# Reading a minibinder's interface with an SseB family protein

The surface covered by the starting binder is a largely nonpolar stretch of an SseB family protein from Streptomycetaceae, formed by strands and their neighbouring loops. The target sequence may represent just one domain, and the binder is a helical miniprotein of 88 residues.

Target: MLGDFRRTAVLVPFDEHDSLWTADFGGVRWICAFSDEAALADFARARGEAGRVRTYRTVLGARLLDVMVPMLPGPAGVALDAGADGGMLFPPVAGIVPDAVAVDLGGSR

Starting binder: MRYTNMVEFLKSKEGKKFIKELREIGDTSKTYEESVKKAKKLGKKYKVDPLIQKALMNLIVYKWEDKEGKPYPPPMPLKEFPKFLKSQ

Predicted complex (target, then binder):
């Protein structure tokens, strides 16, 4: 599953300021990613923010975990298909994100 | 003490011990169902917030496959996640 995610292209929305669409929970900044446009639309509607999504980009899961997560300030992870029954969280821990930003290894800033 | 902040939990002595024991459950369990049951009991022992526990389950459930070699689905849905994204 993690290896499959890393090789899967997912949709990553950007807000009206061309910033990554993120959400804060549990002290972690979660990059919102979606398996398809329907999942993205459902999530945006559930938040009442359907008009705030300016665009999205297709990104490999590996790029999200290995490049984009480390670019964010502080502890970050990926929330795939949030709001759906099959949604998943990829937390900032060893084995999921690079060791340098894995919170359980003391790597977060 | 019950943790509601994932970062504070992961940095704590209790959180590091929980992660070590969780990985050990994944290494020693014989079935997906056994691993999930043991992990839930571990979460109760450490009084881990259910959503924090769900996020950390991904450390062990990715290794499980059924008899056809297919991955099992995640053990808990994230339907509650949008509620946490709307902060006061």
């Amino acid at each position: 599953m993690l290896g499959d995610f890393r090789r899967t292209a997912v949709l990553v929305p950007f807000d009206e300021h061309d910033s990554l669409w993120t959400a804060d929970f549990g002290g972690v900044r979660w990059i919102c990613a979606f398996s398809d446009e329907a999942a993205l639309a459902d999530f945006a509607r559930a938040r009442g923010e359907a008009g705030r999504v300016r665009t999205y980009r297709t990104v490999l899961g590996a790029r999200l975990l290995d490049v984009m997560v480390p670019m964010l300030p502080g502890p970050a992870g990926v929330a795939l298909d949030a709001g759906a029954d099959g949604g998943m969280l990829f937390p900032p821990v060893a084995g999921i994100v690079p060791d340098a930003v894995a919170v359980d290894l003391g790597g977060s800033r | 003490m019950r943790y509601t902040n994932m970062v504070e939990f992961l940095k704590s002595k209790e959180g590091k011990k929980f992660i070590k024991e969780l990985r050990e459950i994944g290494d020693t369990s014989k079935t997906y169902e056994e691993s999930v049951k043991k992990a839930k009991k571990l979460g109760k022992k450490y009084k881990v917030d259910p959503l924090i526990q769900k996020a950390l389950m991904n450390l062990i459930v990715y290794k499980w496959e059924d008899k056809e070699g297919k991955p099992y689905p995640p053990p808990m849905p994230l339907k509650e996640f949008p509620k946490f994204l709307k902060s006061q």

Every structure and binding verdict here comes from computation, with no experimental measurement behind it. Each variant is compared with its parent, the best design so far. Mutations are always in the binder, and target residues are identified as such.

## 1. Leu56→Phe/Tyr72→His

Is binding to the target enhanced in this variant?

Prediction: No, diminished. In the parent, Leu56 grazes target Pro91 and Val93, and Tyr72 grazes target Met1. The variant cannot be placed reliably, and such light contacts do little to explain why.

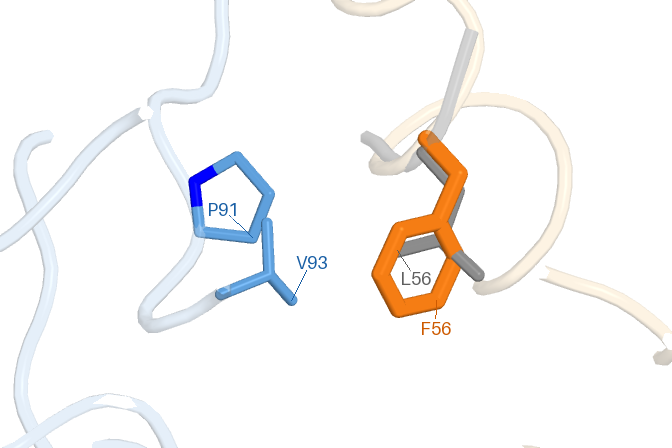
Leu56→Phe near target Pro91 and Val93, with the old side chain gray, the new one orange and target residues blue. These views use one predicted model apiece and draw its polar contacts as dashes; some don't hold up in repeat predictions, and the text doesn't count them.

## 2. Leu59→Glu/Pro82→Lys

How does this pair rate as a modification?

Prediction: Very harmful to binding, most likely. Leu59 rests on target Val93 and Ile96, and Pro82 on target Phe43 and Gly83. No convincing pose remains. Burying charge against nonpolar groups is costly, which could implicate either mutation.

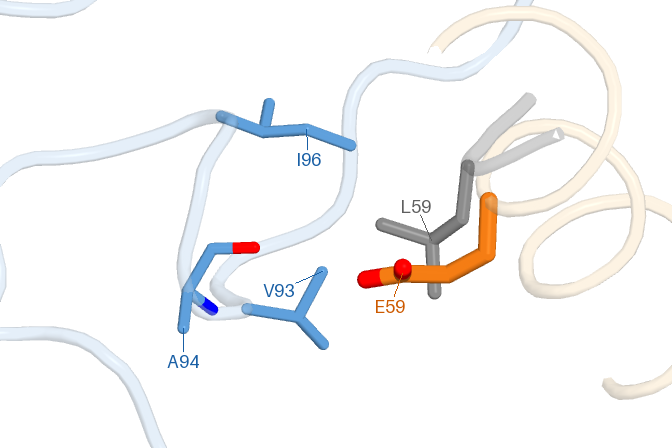
Leu59→Glu with target Val93, Ala94 and Ile96.

## 3. Arg23→Lys/Tyr72→Leu/Pro74→Gly

Do these mutations weaken or strengthen binding?

Prediction: Neither; it holds steady, and the parent stays. Lys23 keeps arginine's hydrogen bond to the target Ala94 backbone but loses the salt bridge to target Asp104. Gly74 gives up target Met88, which Val61 now meets and Leu72 brushes. The lost contacts seem dispensable or compensated.

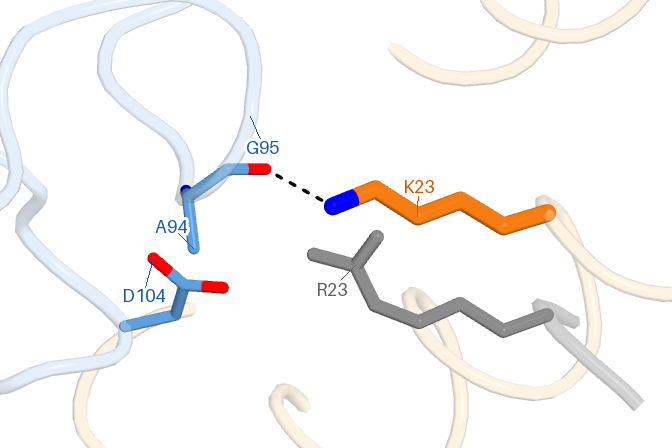
Arg23→Lys with target Ala94, Gly95 and Asp104.

## 4. Leu10→Phe/Ala55→Phe

Could you say whether this change is favourable for binding?

Prediction: No, unfavourable. Leu10 fits against target Val93 and Val103, and Ala55 against target Leu89. The variant has no dependable pose, perhaps because an aromatic ring crowds one or both sites.

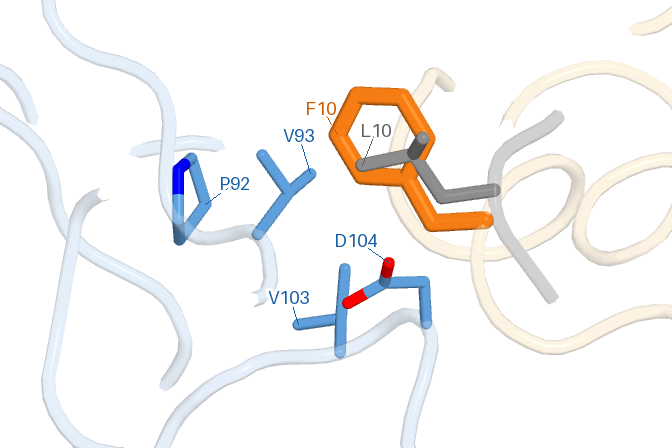
Leu10→Phe with target Pro92, Val93, Val103 and Asp104.

## 5. Arg23→Phe/Leu59→Met

Would this variant be a stronger or weaker candidate?

Prediction: Neither; it seems equivalent and is not kept. Flexible, nonpolar Met59 preserves leucine's packing on target Val93 and Ile96. Phe23 loses both the hydrogen bond and the salt bridge, suggesting that neither is essential.

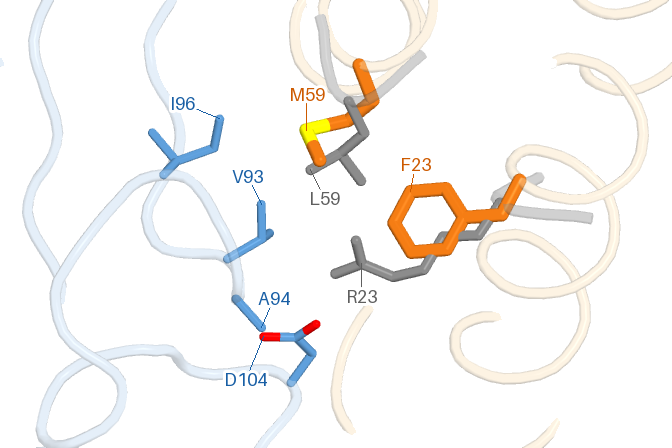
Leu59→Met and Arg23→Phe with target Val93, Ala94, Ile96 and Asp104.

## 6. Lys11→Arg/Tyr62→Phe

Does this pair favour binding or disfavour it?

Prediction: Favours it, and this becomes the parent. Arg11 retains lysine's contact with target Val103 and adds a hydrogen bond to the target Ser108 backbone. Tyr62 lay against target Met1, Leu2 and Met88, whereas Phe62 only grazes Met1 here. Arginine's reach may help, as may removing a hydroxyl from nonpolar surroundings; the two cannot be separated.

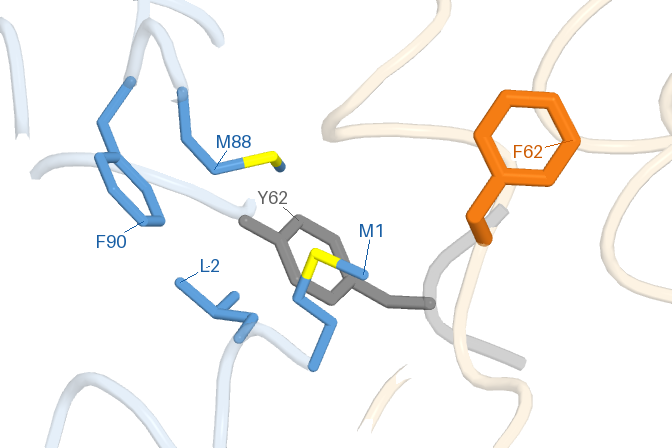
Tyr62→Phe with target Met1, Leu2, Met88 and Phe90.

## 7. Leu10→Gln/Lys63→Ser/Phe84→Lys

Do these mutations enhance binding?

Prediction: No, it is greatly diminished, with no reliable pose. Lys63 had no lasting contact, but Leu10 covered target Val93 and Val103, and Phe84 met target Phe25. Polar replacements plausibly spoil that packing. With variant 4, this hints that position 10 prefers a medium-sized aliphatic side chain.

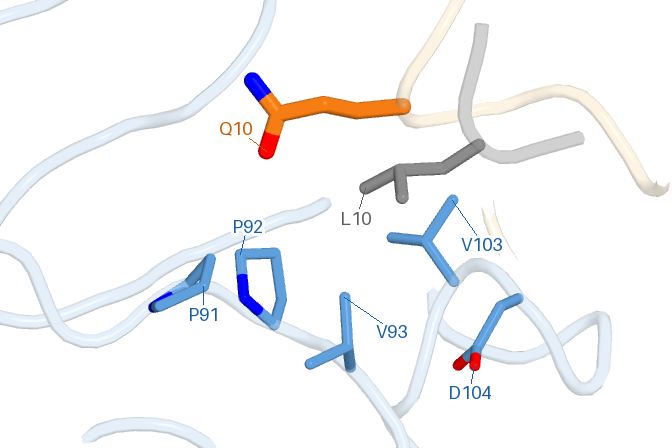
Leu10→Gln, overlaid on the parent's pose, with target Pro91, Pro92, Val93, Val103 and Asp104.

## 8. Tyr72→Lys/Leu78→Glu

How should this modification be rated?

Prediction: Neutral for binding, most likely, so the parent stays. Leu78 packed on target Gly87, Met88 and Leu89, but neither new residue holds a contact. The binder shifts and brings Ile19 against target Val93 and Asp104, possibly offsetting the loss.

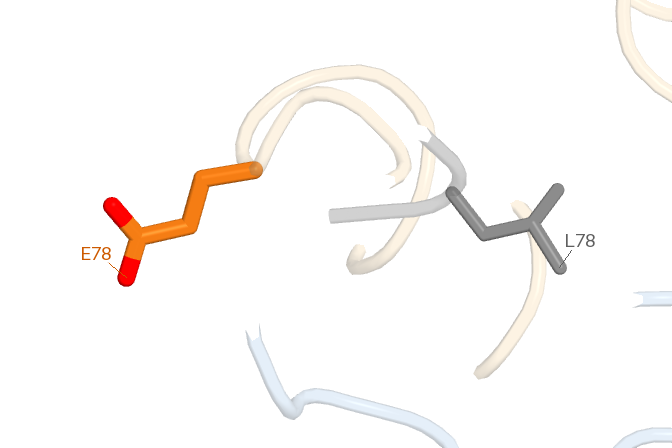
Leu78→Glu, with the parent overlaid on the new pose and no target residue near enough to draw.

## 9. Leu59→Ala/Pro71→Ala/Pro74→Gly

Is binding weakened or strengthened here?

Prediction: Neither, and the parent is retained. Ala59 still reaches target Ile96 and also meets target Pro91. Ala71 loosens its contact with target Met1, and Gly74 leaves target Gly86 and Met88. A small nonpolar residue apparently suffices at position 59 in this setting.

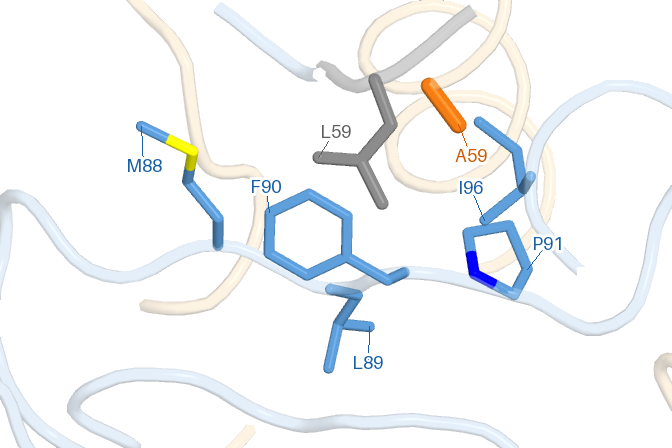
Leu59→Ala with target Met88, Leu89, Phe90, Pro91 and Ile96.

## 10. Ala55→Tyr/Leu78→Met/Lys79→His

Is this a favourable change for binding?

Prediction: No, strongly unfavourable, and no trustworthy pose emerges. Ala55 and Leu78 both met target Leu89, while Lys79 lay on target Asp85. Position 78 already tolerated glutamate, so suspicion falls on the large ring at 55, as in variant 4. Neither variant isolates it.

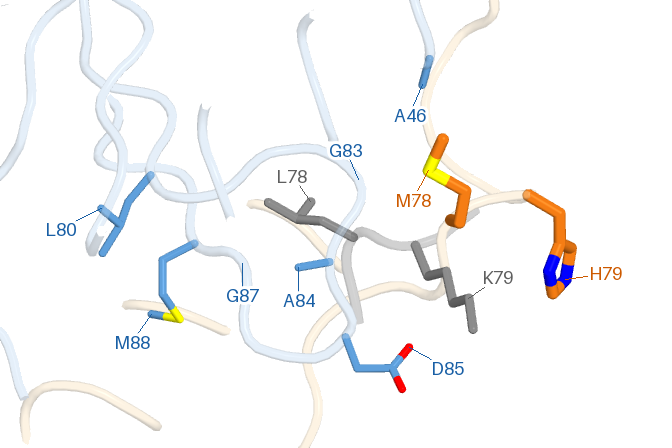
Leu78→Met and Lys79→His, overlaid on the parent's pose, near target Gly83, Ala84, Asp85, Gly87 and Met88.

## 11. Met57→Leu/Pro71→Ala

Does this make a stronger or weaker candidate for binding?

Prediction: Neither, it seems, and the parent stays. Position 57 has no stable target contact with either side chain. Ala71 loses proline's packing on target Met1, which appears to contribute little.

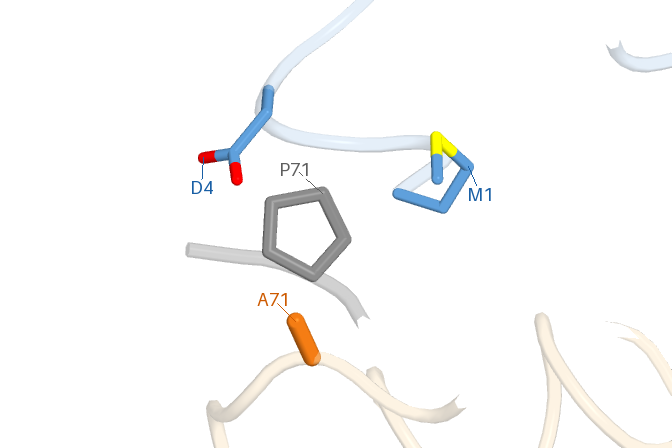
Pro71→Ala with target Met1 and Asp4.

## 12. Asn58→Ser/Lys63→Val/Leu85→Tyr

Is binding favoured or disfavoured?

Prediction: Neither, so these mutations are dropped. The pose shifts, and position 58 trades packing on target Met88 for a hydrogen bond to the target Leu89 backbone. Tyr85 leaves target Phe43 and skims target Leu20, Thr22 and Ala23, while position 63 stays out of contact. Gains and losses may balance.

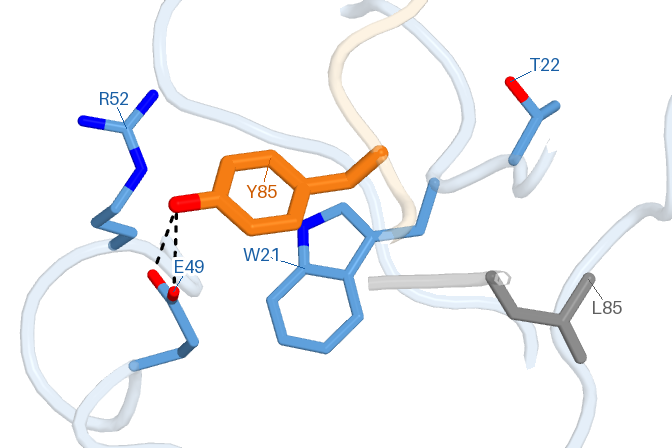
Leu85→Tyr, with the parent overlaid on the new pose, near target Trp21, Thr22, Glu49 and Arg52.

## 13. Asn5→Gln/Met6→Phe/Lys16→Tyr

Does this variant show enhanced binding?

Prediction: No, it is sharply diminished, and the pose becomes uncertain. Asn5 and Lys16 made only glancing contacts, but Met6 packed on target Gly26 and Trp30 and formed a backbone hydrogen bond with Gly26. A rigid ring may fit poorly where methionine can bend.

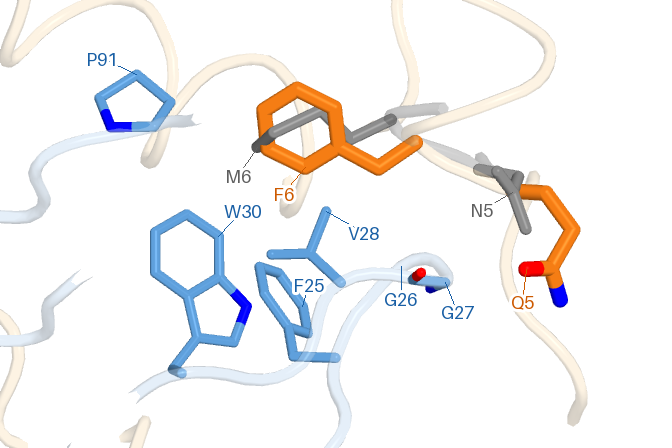
Met6→Phe and Asn5→Gln with target Phe25, Gly26, Gly27, Val28, Trp30 and Pro91.

## 14. Met57→Leu/Ile60→Leu/Asp66→Glu

How do these three mutations rate?

Prediction: Beneficial to binding, most likely, and this is the new parent. None of the three positions holds a target contact before or after, although Val61 now packs on target Met88. The contacts leave the gain unexplained. Leucine and glutamate suit helices better than isoleucine and aspartate, so the binder's own helix may be steadier.

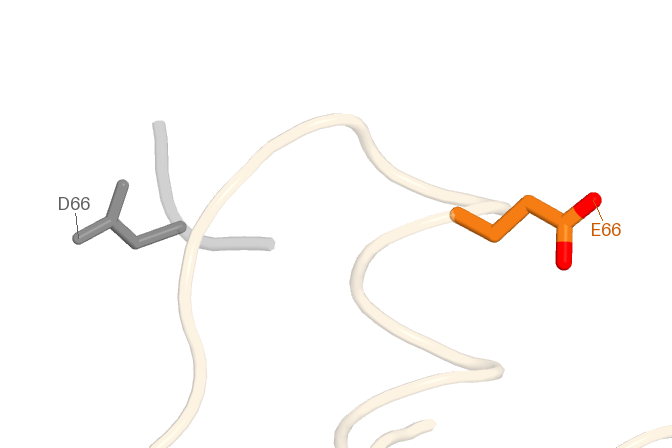
Asp66→Glu, with the parent overlaid on the new pose and no target residue close enough to show.

## 15. Met6→Tyr/Lys79→Ala

Does this pair weaken or strengthen binding?

Prediction: Weakens it. Tyr6 keeps the backbone hydrogen bond to target Gly26 and packs on target Val28, but loses target Trp30. Position 79 only brushes the target either way. Like variant 13, this suggests that methionine fits position 6 better than an aromatic residue.

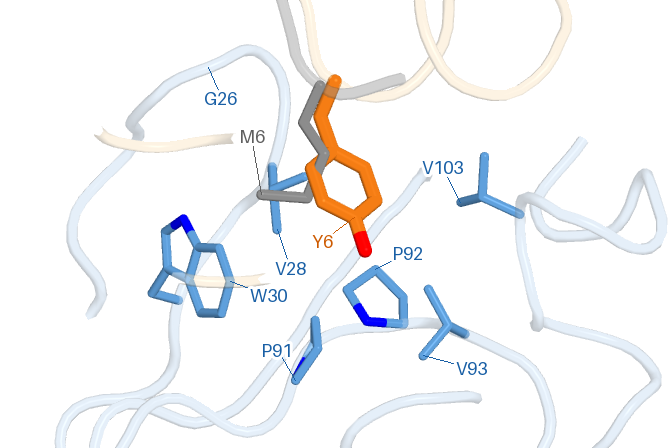
Met6→Tyr near target Gly26, Val28, Trp30, Pro91 and Val93.

## 16. Leu59→Ala/Phe62→Met

Would you call this change favourable for binding?

Prediction: No, highly unfavourable. In this parent, Phe62 spans target Met1, Leu2, Met88, Phe90 and Ile96; Met62 keeps only Phe90. Ala59 exchanges target Val93 and Ile96 for target Pro91. Since variant 9 tolerated Ala59, the likelier cause is losing the ring, or shrinking both neighbours together.

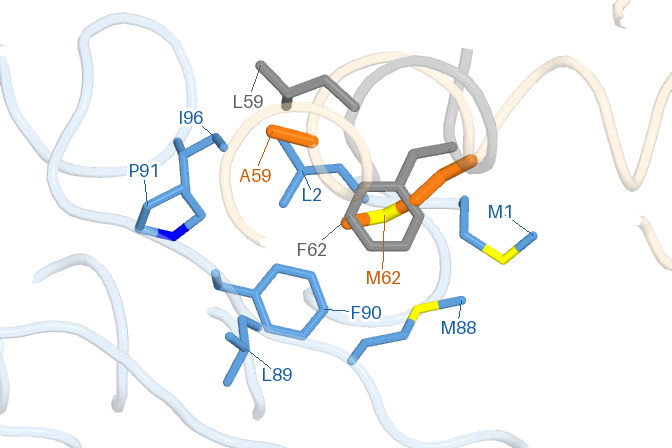
Phe62→Met and Leu59→Ala, with the parent overlaid on the new pose, near target Met1, Leu2, Met88, Phe90, Pro91 and Ile96.

## 17. Pro71→Ala/Pro82→Leu

Is this a stronger or a weaker candidate for binding?

Prediction: Much stronger, it seems, and it becomes the parent. The pose shifts: Ala71 gains a backbone hydrogen bond to target Arg7, and position 82 moves from grazing target Arg47 to grazing target Met71. Tyr32 now packs on target Leu2. Removing prolines may let the loop and last helix settle differently. Ala71 appeared in neutral variants 9 and 11, which points toward Leu82 or the combination.

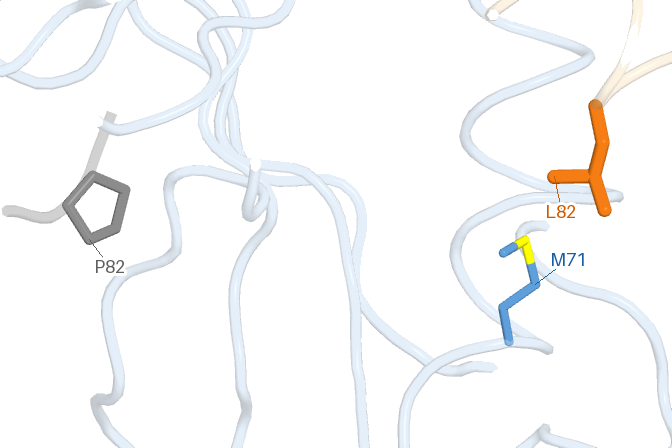
Pro82→Leu, with the parent overlaid on the new pose, near target Met71.

## 18. Leu82→Asn/Gln88→Tyr

Do these mutations favour binding or disfavour it?

Prediction: They strongly disfavour it. Gln88 packed on target Arg57 and Thr58 and hydrogen-bonded to the Thr58 backbone. The pose shifts again, with Tyr88 on target Arg47 and Asn82 bonded to the target Gly83 backbone. Either mutation might undo the parent's arrangement.

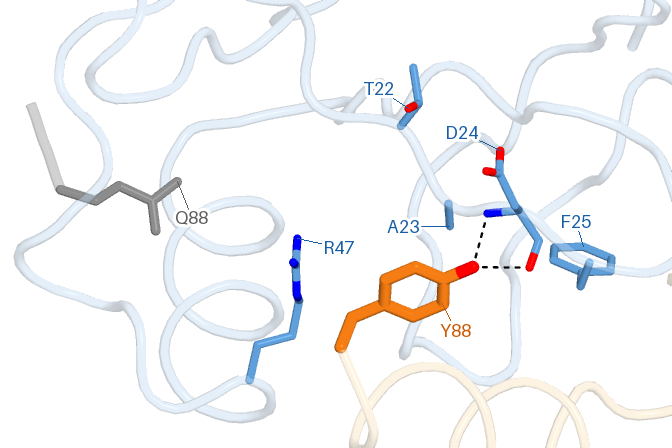
Gln88→Tyr, with the parent overlaid on the new pose, near target Thr22, Ala23, Asp24, Phe25 and Arg47.

## What this target wants

Variant 17 is the best design, with a confidently modelled interface and predicted binding far above the start. It carries Lys11→Arg/Met57→Leu/Ile60→Leu/Tyr62→Phe/Asp66→Glu/Pro71→Ala/Pro82→Leu.

Final binder: MRYTNMVEFLRSKEGKKFIKELREIGDTSKTYEESVKKAKKLGKKYKVDPLIQKALLNLLVFKWEEKEGKAYPPPMPLKEFLKFLKSQ

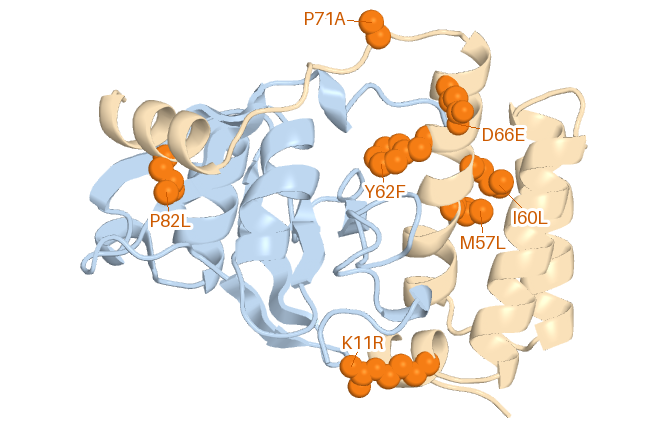
The final complex, with the target pale blue, the binder pale orange and side chains that differ from the start as orange spheres.

The predictions favour a nonpolar core: flexible Met6 on target Val28 and Trp30, Leu10 on target Val93 and Val103, small Ala55 on target Leu89 and Pro91, nonpolar residue 59 beside target Ile96, and aromatic Phe62 on target Phe90 and Ile96. Backbone hydrogen bonds join Met6 and Val7 to target Gly26.

They also favour keeping Arg11, the helix-friendly residues at 57, 60 and 66, and Ala71 with Leu82. In the resulting pose, Phe81 lies on target Val59, Arg63, Val67 and Met68, and Gln88 bonds to target Thr58.

Avoid aromatic rings at 6, 10 and 55, polar residues at 10 and 82, charge at 59, and shrinking 59 and 62 together. These cautions are inferences, since every variant changes more than one residue.